Recognition of an anti-sigma factor antagonist by a helical minibinder

The target was an anti-sigma factor antagonist from Spirochaetota, or possibly one domain of it. Its binding site was largely helical, with hydrophobic side chains lying among small polar residues and several charged ones.

Target sequence: MKYVLEEGKGSVTIKIEEELLNTQNSEELKTILNELYIKGNRQIEMDLSRVKATNSSGIGKILFFYKKLSEEGGSLKIKAISKDLKETFKLLRLDKLFNL

Starting binder sequence: MEEEEEEEEEEEEEEEEEEELIKKIKALLKEEIRLAKEVGKKASDEIEELIELLQELFEDAPSFPPEERSIFYEVLINLIKRDIEELEKLKSQ

Modelled complex:
Amino acid sequence: MKYVLEEGKGSVTIKIEEELLNTQNSEELKTILNELYIKGNRQIEMDLSRVKATNSSGIGKILFFYKKLSEEGGSLKIKAISKDLKETFKLLRLDKLFNL
Amino acid sequence: MEEEEEEEEEEEEEEEEEEELIKKIKALLKEEIRLAKEVGKKASDEIEELIELLQELFEDAPSFPPEERSIFYEVLINLIKRDIEELEKLKSQ
């Protein structure tokens, strides 16, 4: 999976450089997010501005890490999102959960 | 007296609304599992892993604050319905 990590003040941003977040690359995303978590990151942001589509597996893994970080006093936030993916999130009510 | 009855009815309605969401998720998960078995080898290991992930998310849902919990249940309902639609397509192939 193509991605970029950017460090900010007290947070890390993962920018996903794929147009499709499918089952295979979402498993890679899960691994990367877990590595960030193990290193002590608790404030994680996702830039999904280049992601046009995803499936239930991709969404489920994002939800899993949202919950995991929230339980530890951290956060998983969506810093940016494409127009197409945002429409999908609205249909699933994910926009309410992530305050989009 | 009438004021006490109205307050009890409002509390019962809120509990019934959440219980209906929970019942719906349980029924949808049972249907998804049943369909995955009917589809058999056409269902990928990825679908089975997704069912496990959805069950885990559902089990963890009570730890959400009440305000977020109903939104989270609705998200789960929508995801499971989407999976059932995909399984139905595989079944018809």

The 93-residue binder met the site with its second and third helices and the loop between them. Helix 2 lay along target Thr23, Ser56, Gly60, Leu63 and Phe64, the loop covered target Tyr66 and Lys67, and helix 3 reached target Ile59 and the stretch from Leu92 to Leu97. All structures were modelled, and every effect on binding was a prediction drawn from them rather than a measurement.

The first variant carried R82Q in helix 3, where binder Arg82 hydrogen-bonded to the backbone of target Thr54. The predicted outcome for binding was a steep decline from the starting design. The variant could not be placed reliably on the target. Glutamine may have been too short to keep the hydrogen bond and too polar to offer useful packing instead.

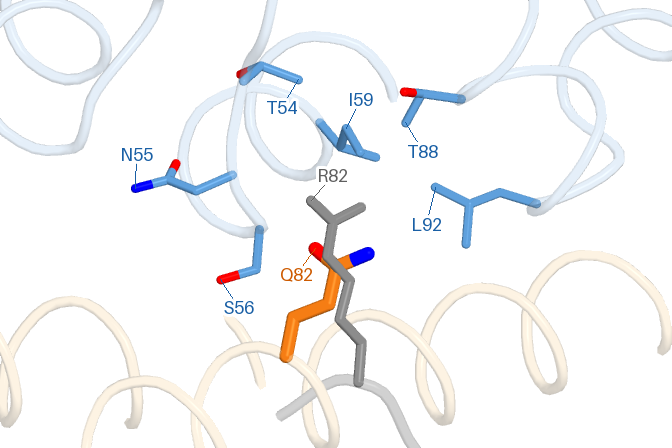
The R82Q swap, with the old side chain in gray, the new one in orange, and target residues including Thr54, Ser56 and Leu92 in blue. In every panel, a dashed line is a polar contact in that particular model; only those that persist from model to model count as bonds in the text.

L53E changed a helix 2 leucine that rested on target Gly60 and Phe64. With this swap included, the binder was expected to track the starting design closely. The glutamate formed a salt bridge with target Lys61 and a hydrogen bond to Ser57, but also approached the like charge of target Glu27. Polar gains probably offset the repulsion and lost hydrophobic contact, and leucine was retained.

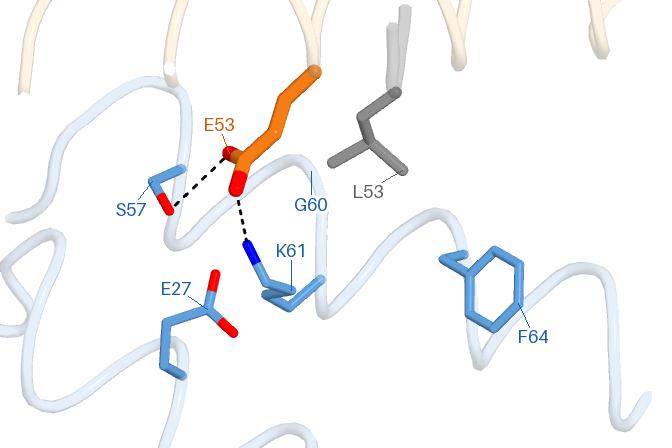
L53E beside target Glu27, Ser57, Gly60, Lys61 and Phe64.

In the binder's loop, Phe64 lay against target Tyr66 and Lys67. When F64D was applied, modelled binding persisted at about the same level. The binder, however, took up a different pose, in which the aspartate paired with target Arg93. The tie therefore said little about whether a charge suited the original location, and the swap was not kept.

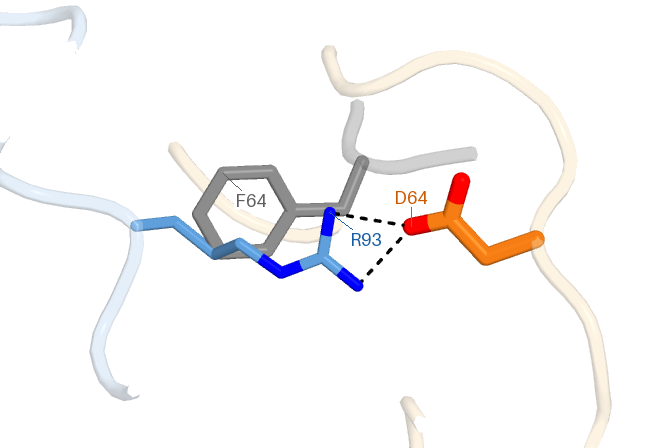
F64D near target Arg93, with the old binder laid onto the new pose.

F64Y added a hydroxyl to the same binder ring beside target Tyr66 and Lys67. The computed result was a large loss of binding. No dependable pose emerged to show why, although a hydroxyl buried without a partner could have been costly. The starting design remained the best design so far.

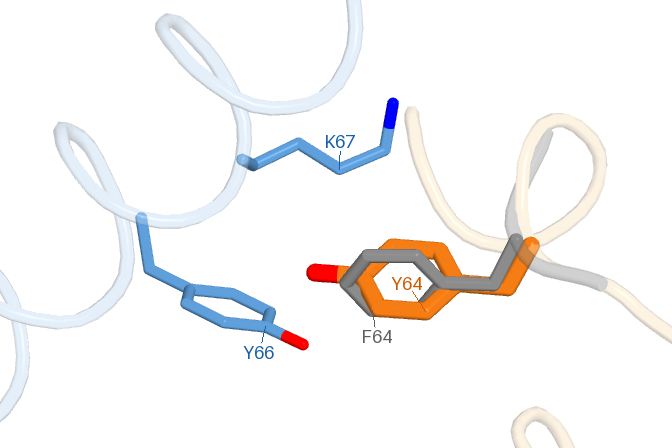
F64Y near target Tyr66 and Lys67, with the variant laid onto the earlier design's pose.

L79F enlarged a helix 3 residue that touched target Ser56 and Ile59. Carrying this swap, the binder was predicted to underperform the starting design. Its position on the target became uncertain, perhaps because a rigid ring did not fit the space that leucine had filled.

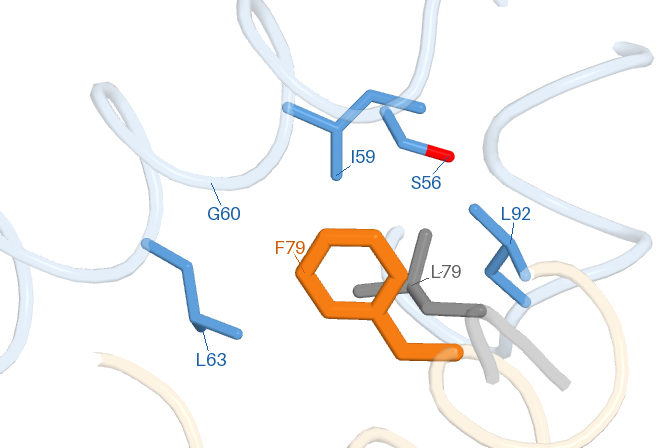
L79F among target Ser56, Ile59, Gly60, Leu63 and Leu92.

Binder Ile71, early in helix 3, leaned on target Lys96 and Leu97. When I71W was applied, predicted binding weakened sharply. The model settled on no convincing arrangement, and the bulk of tryptophan was a plausible cause. Isoleucine stayed.

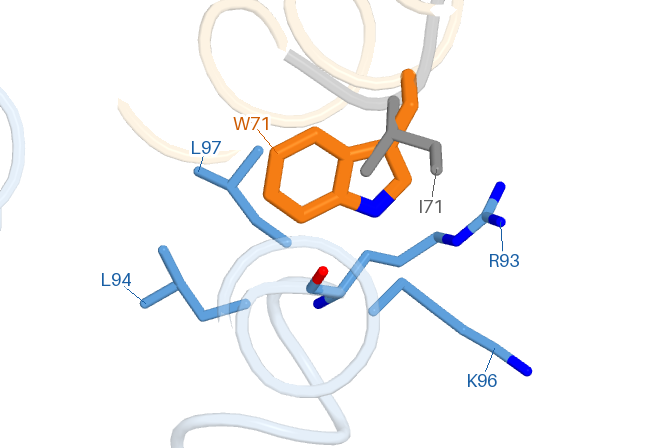
I71W near target Arg93, Leu94, Lys96 and Leu97, with the variant laid onto the earlier design's pose.

F72I altered the neighbouring binder residue, whose ring only grazed target Leu63 and Leu97. The predicted outcome was an improvement. Isoleucine settled against target Leu97, binder Glu56 gained contact with target Phe64, and binder Asp60 no longer sat near the like charge of target Glu71. The smaller side chain may have let this particular interface seat more comfortably. The variant became the best design so far.

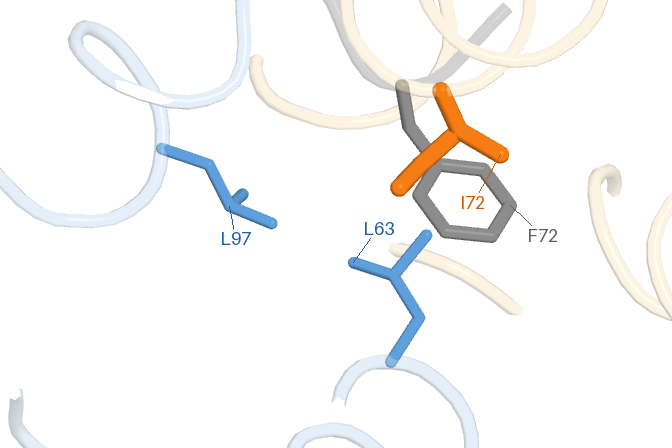
F72I beside target Leu63 and Leu97.

E46D/F64L/E68A was made on that design. Binder Glu46 had touched target Thr23, binder Phe64 had covered Tyr66 and Lys67, and binder Glu68 had lain against Tyr66 and Leu97, hydrogen-bonding to the tyrosine. With these swaps, the binder was expected to fall behind the best design so far. Asp46 and Ala68 scarcely reached the target, and Leu64 kept only target Lys67. Smaller side chains probably gave up more than new contacts elsewhere restored, though no single swap could be blamed.

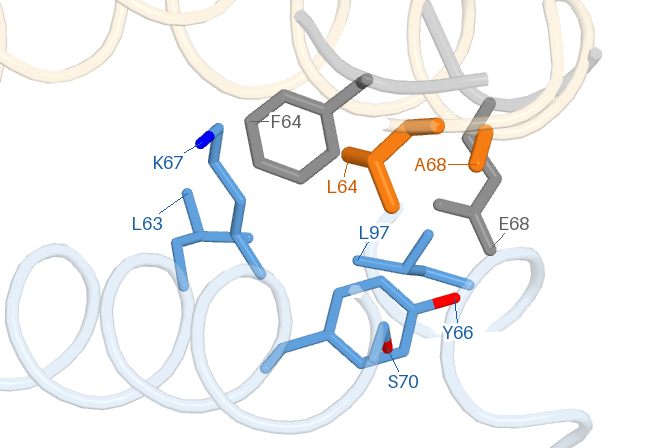
F64L/E68A with target Leu63, Tyr66, Lys67, Ser70 and Leu97.

Binder Leu54, in helix 2, had no lasting contact with the target. When L54F was applied, computed binding weakened. The phenylalanine made no lasting contact either, but binder Ser63 lost its hydrogen bond to target Lys67, and binder Asp60 again approached target Glu71. The effect was presumably indirect, perhaps passed on through the packing of the binder's own helices.

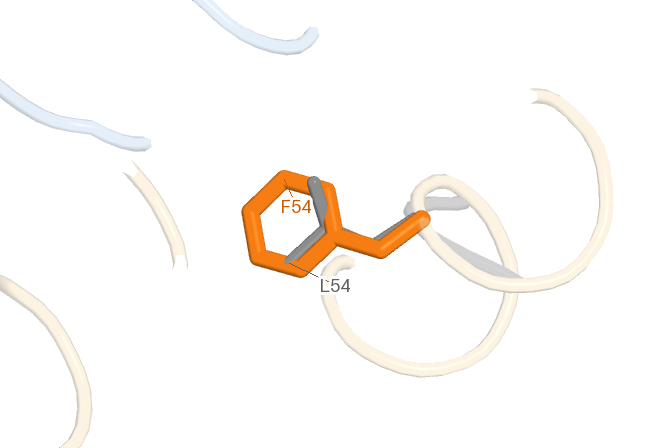
L54F, with the old binder laid onto the new pose and no target residue close enough to be drawn.

E68L replaced the helix 3 glutamate that hydrogen-bonded to target Tyr66 and rested against it and Leu97. The outcome was a large decline in predicted binding. Leucine preserved the packing but could not make the hydrogen bond. The binder also lost the salt bridge from its Asp60 to target Lys67, along with the contacts of its Phe64 with Tyr66 and its Ile71 with Lys96. In this design, the glutamate seemed to hold the region around the loop in register.

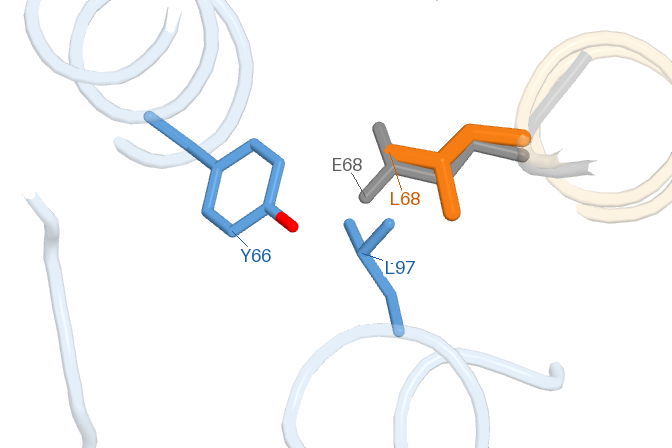
E68L beside target Tyr66 and Leu97.

D60G removed a helix 2 side chain that touched target Phe64 and formed a salt bridge with Lys67. With glycine there, the binder was predicted to bind less well than the best design so far. Gly60 only brushed target Lys67, and binder Ser63 lost its hydrogen bond to that lysine. The missing charge pair, and perhaps glycine's poor support for a helix, apparently outweighed packing gained nearby.

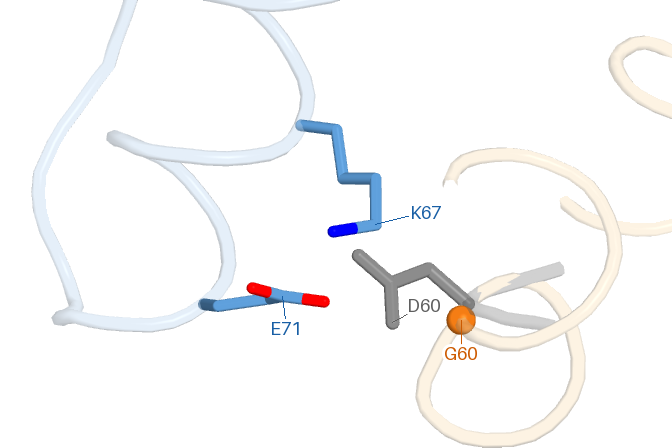
D60G near target Lys67 and Glu71, with the old binder laid onto the new pose.

Binder Arg82 still hydrogen-bonded to the backbone of target Thr54. When R82M was applied, modelled binding weakened. Methionine lay against target Ser56 and Leu92, while binder Glu56 left target Phe64 and binder Ser63 lost its bond to Lys67. The new packing appeared insufficient by itself to repay these losses and that of the backbone bond.

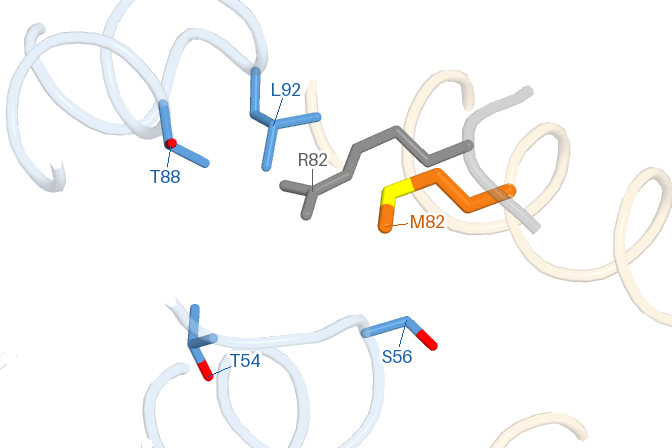
R82M among target Thr54, Ser56, Thr88 and Leu92.

L50Y changed a helix 2 leucine that covered target Ser56 and Ser57. The computed outcome was a decline. Tyrosine kept only Ser56, and binder Glu46 and Asp60 came close to target Glu27 and Glu71, respectively. The larger ring may have nudged the helix toward these repulsions. The design with F72I alone remained in place.

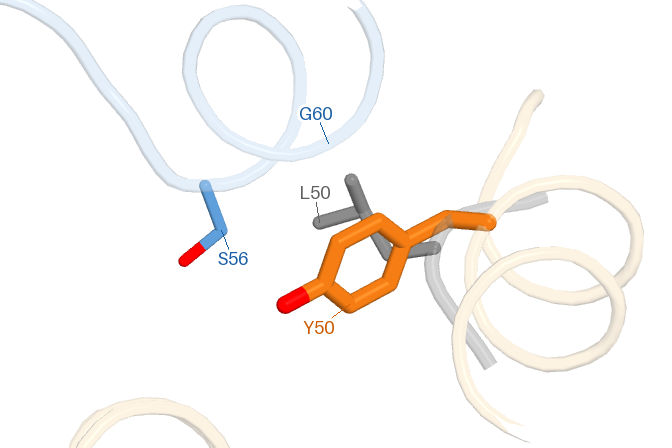
L50Y near target Ser56 and Gly60, with the old binder laid onto the new pose.

E9G/R82M/D83F joined a swap in helix 1, where Glu9 had no stable target contact, to two in helix 3, where Arg82 hydrogen-bonded to the backbone of target Thr54 and Asp83 to target Ser56. With all three included, the binder was predicted to outbind the best design so far by a wide margin. Met82 nestled against target Asn55, Ile59 and Leu92, and Phe83 covered Ser56. Binder Leu57 also gained target Lys67, and binder Ile71 gained Leu97.

Because R82M alone had lowered predicted binding, the gain required at least one of its companions. Adjacent nonpolar residues at 82 and 83 plausibly formed a continuous patch, but neither D83F nor E9G was tested separately. All three swaps were carried forward.

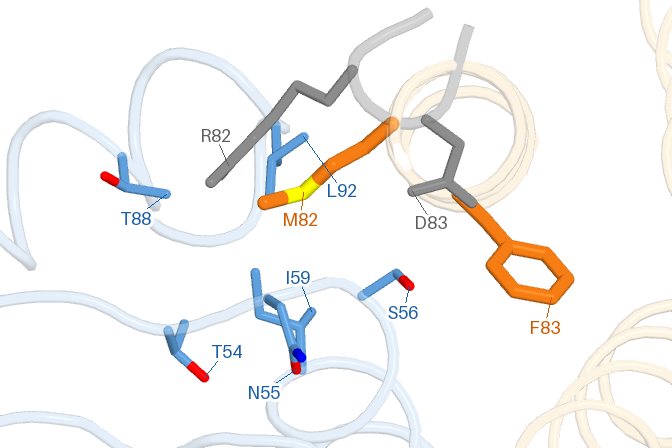
R82M/D83F with target Thr54, Asn55, Ser56, Ile59 and Leu92.

Binder Glu49, in helix 2, formed a salt bridge with target Lys30 while lying close to target Glu27. When E49N was applied, predicted binding was essentially unchanged. Asparagine made only glancing contact with Glu27. An attraction and a repulsion had been removed together and probably cancelled, and the swap was not adopted.

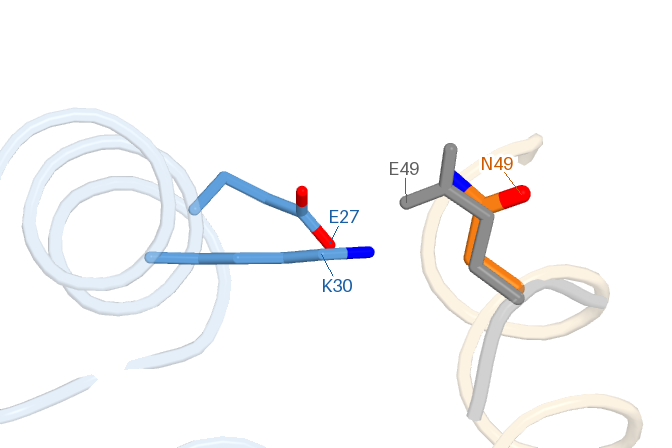
E49N beside target Glu27 and Lys30.

L57Y/I71E/E86S altered both contacting helices. Binder Leu57 had rested on target Leu63, Phe64 and Lys67, binder Ile71 on Lys96 and Leu97, and binder Glu86 on Asn55 and Ser56, with hydrogen bonds to the serine's backbone and side chain. The predicted outcome was a severe decline, and no trustworthy pose was found. Crowding at 57, a charge against target Leu97 and a shorter reach at 86 were all possible causes that this variant could not separate.

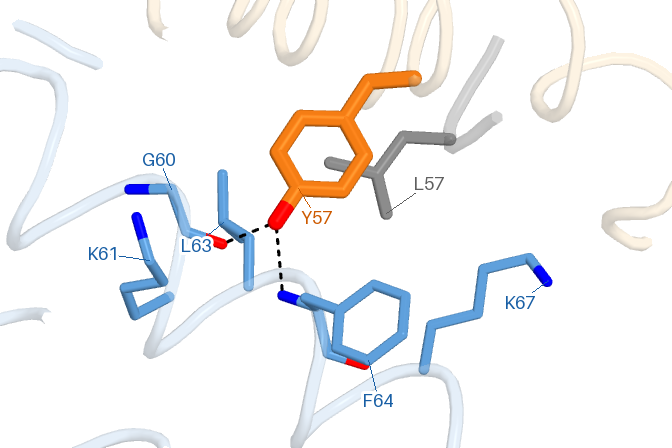
L57Y among target Gly60, Lys61, Leu63, Phe64 and Lys67.

I72F restored the original residue at a binder position where isoleucine now only skimmed target Leu97. With the ring included, the binder was expected to outbind the best design so far. Phe72 pressed against target Leu63 and Lys67, and binder Val75 gained Leu63 and Leu97, although binder Glu68 lost its hydrogen bond to Tyr66. The intervening swaps had probably adjusted how helix 3 sat, so that a ring which once made little contact could now engage the target. This variant became the best design so far.

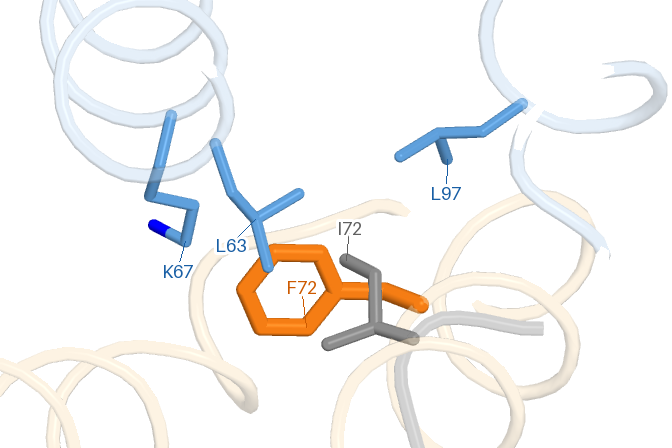
I72F beside target Leu63, Lys67 and Leu97.

D60G/E68L/K89A was made on that design. Binder Asp60 touched target Lys67, made a backbone hydrogen bond with it and lay near target Glu71, whereas binder Glu68 and Lys89 had no persistent target contact. When the swaps were applied, computed binding held about level, and they were not kept. Gly60 and Leu68 made only faint contact, Ala89 stayed clear, and binder Val75 lost target Leu97. D60G and E68L had each been costly earlier, but the salt bridge and the Tyr66 hydrogen bond that they had then removed were already absent. That may explain the tolerance, although compensation by K89A was not excluded.

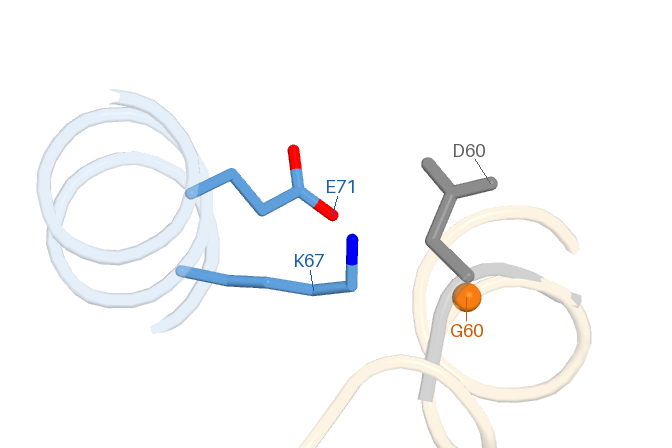
D60G beside target Lys67 and Glu71.

The best design overall thus differed from the start by E9G/R82M/D83F, with position 72 returned to phenylalanine. It was predicted to bind far better than the starting design, and its interface was modelled with confidence.

Final binder sequence: MEEEEEEEGEEEEEEEEEEELIKKIKALLKEEIRLAKEVGKKASDEIEELIELLQELFEDAPSFPPEERSIFYEVLINLIKMFIEELEKLKSQ

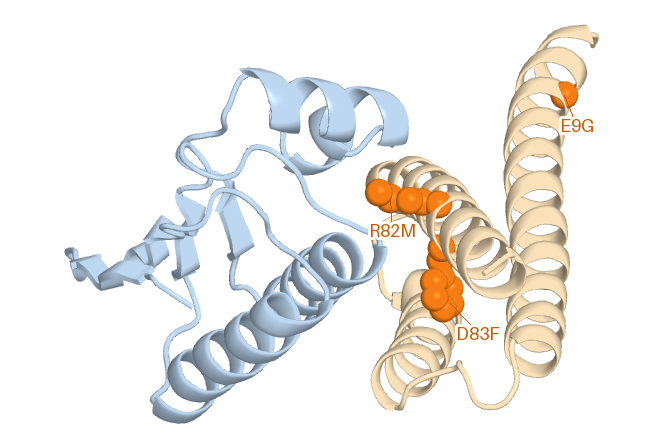
The whole final complex, with the target in pale blue, the binder in pale orange and the side chains that differ from the start as orange spheres.

The predictions favored a binder with an aliphatic centre. Its Leu50, Leu53 and Leu57 followed the target helix from Ser56 to Lys67, while its Ile71, Val75 and Leu79 covered target Ile59, Leu63, Leu94 and Leu97. Phenylalanine suited binder position 64, against target Tyr66 and Lys67. The largest predicted gain came with methionine at 82 and phenylalanine at 83, around target Asn55, Ser56 and Leu92, in the company of E9G. Position 72 preferred isoleucine before those swaps and phenylalanine after them. Polar binder residues completed the rim, with Ser63 bonded to target Lys67 and Glu71, Glu74 to Arg93, Asn78 to the Leu92 backbone, and Glu86 to Ser56.

The predictions disfavored larger aromatic residues at binder positions 50, 54, 71 and 79, tyrosine at 64, and glutamine or methionine as a lone replacement for Arg82. They also argued against removing binder Asp60 or Glu68 while those side chains held polar partners on the target. Changes of charge at 49 and 53, where an attraction came paired with a repulsion, brought no predicted advantage.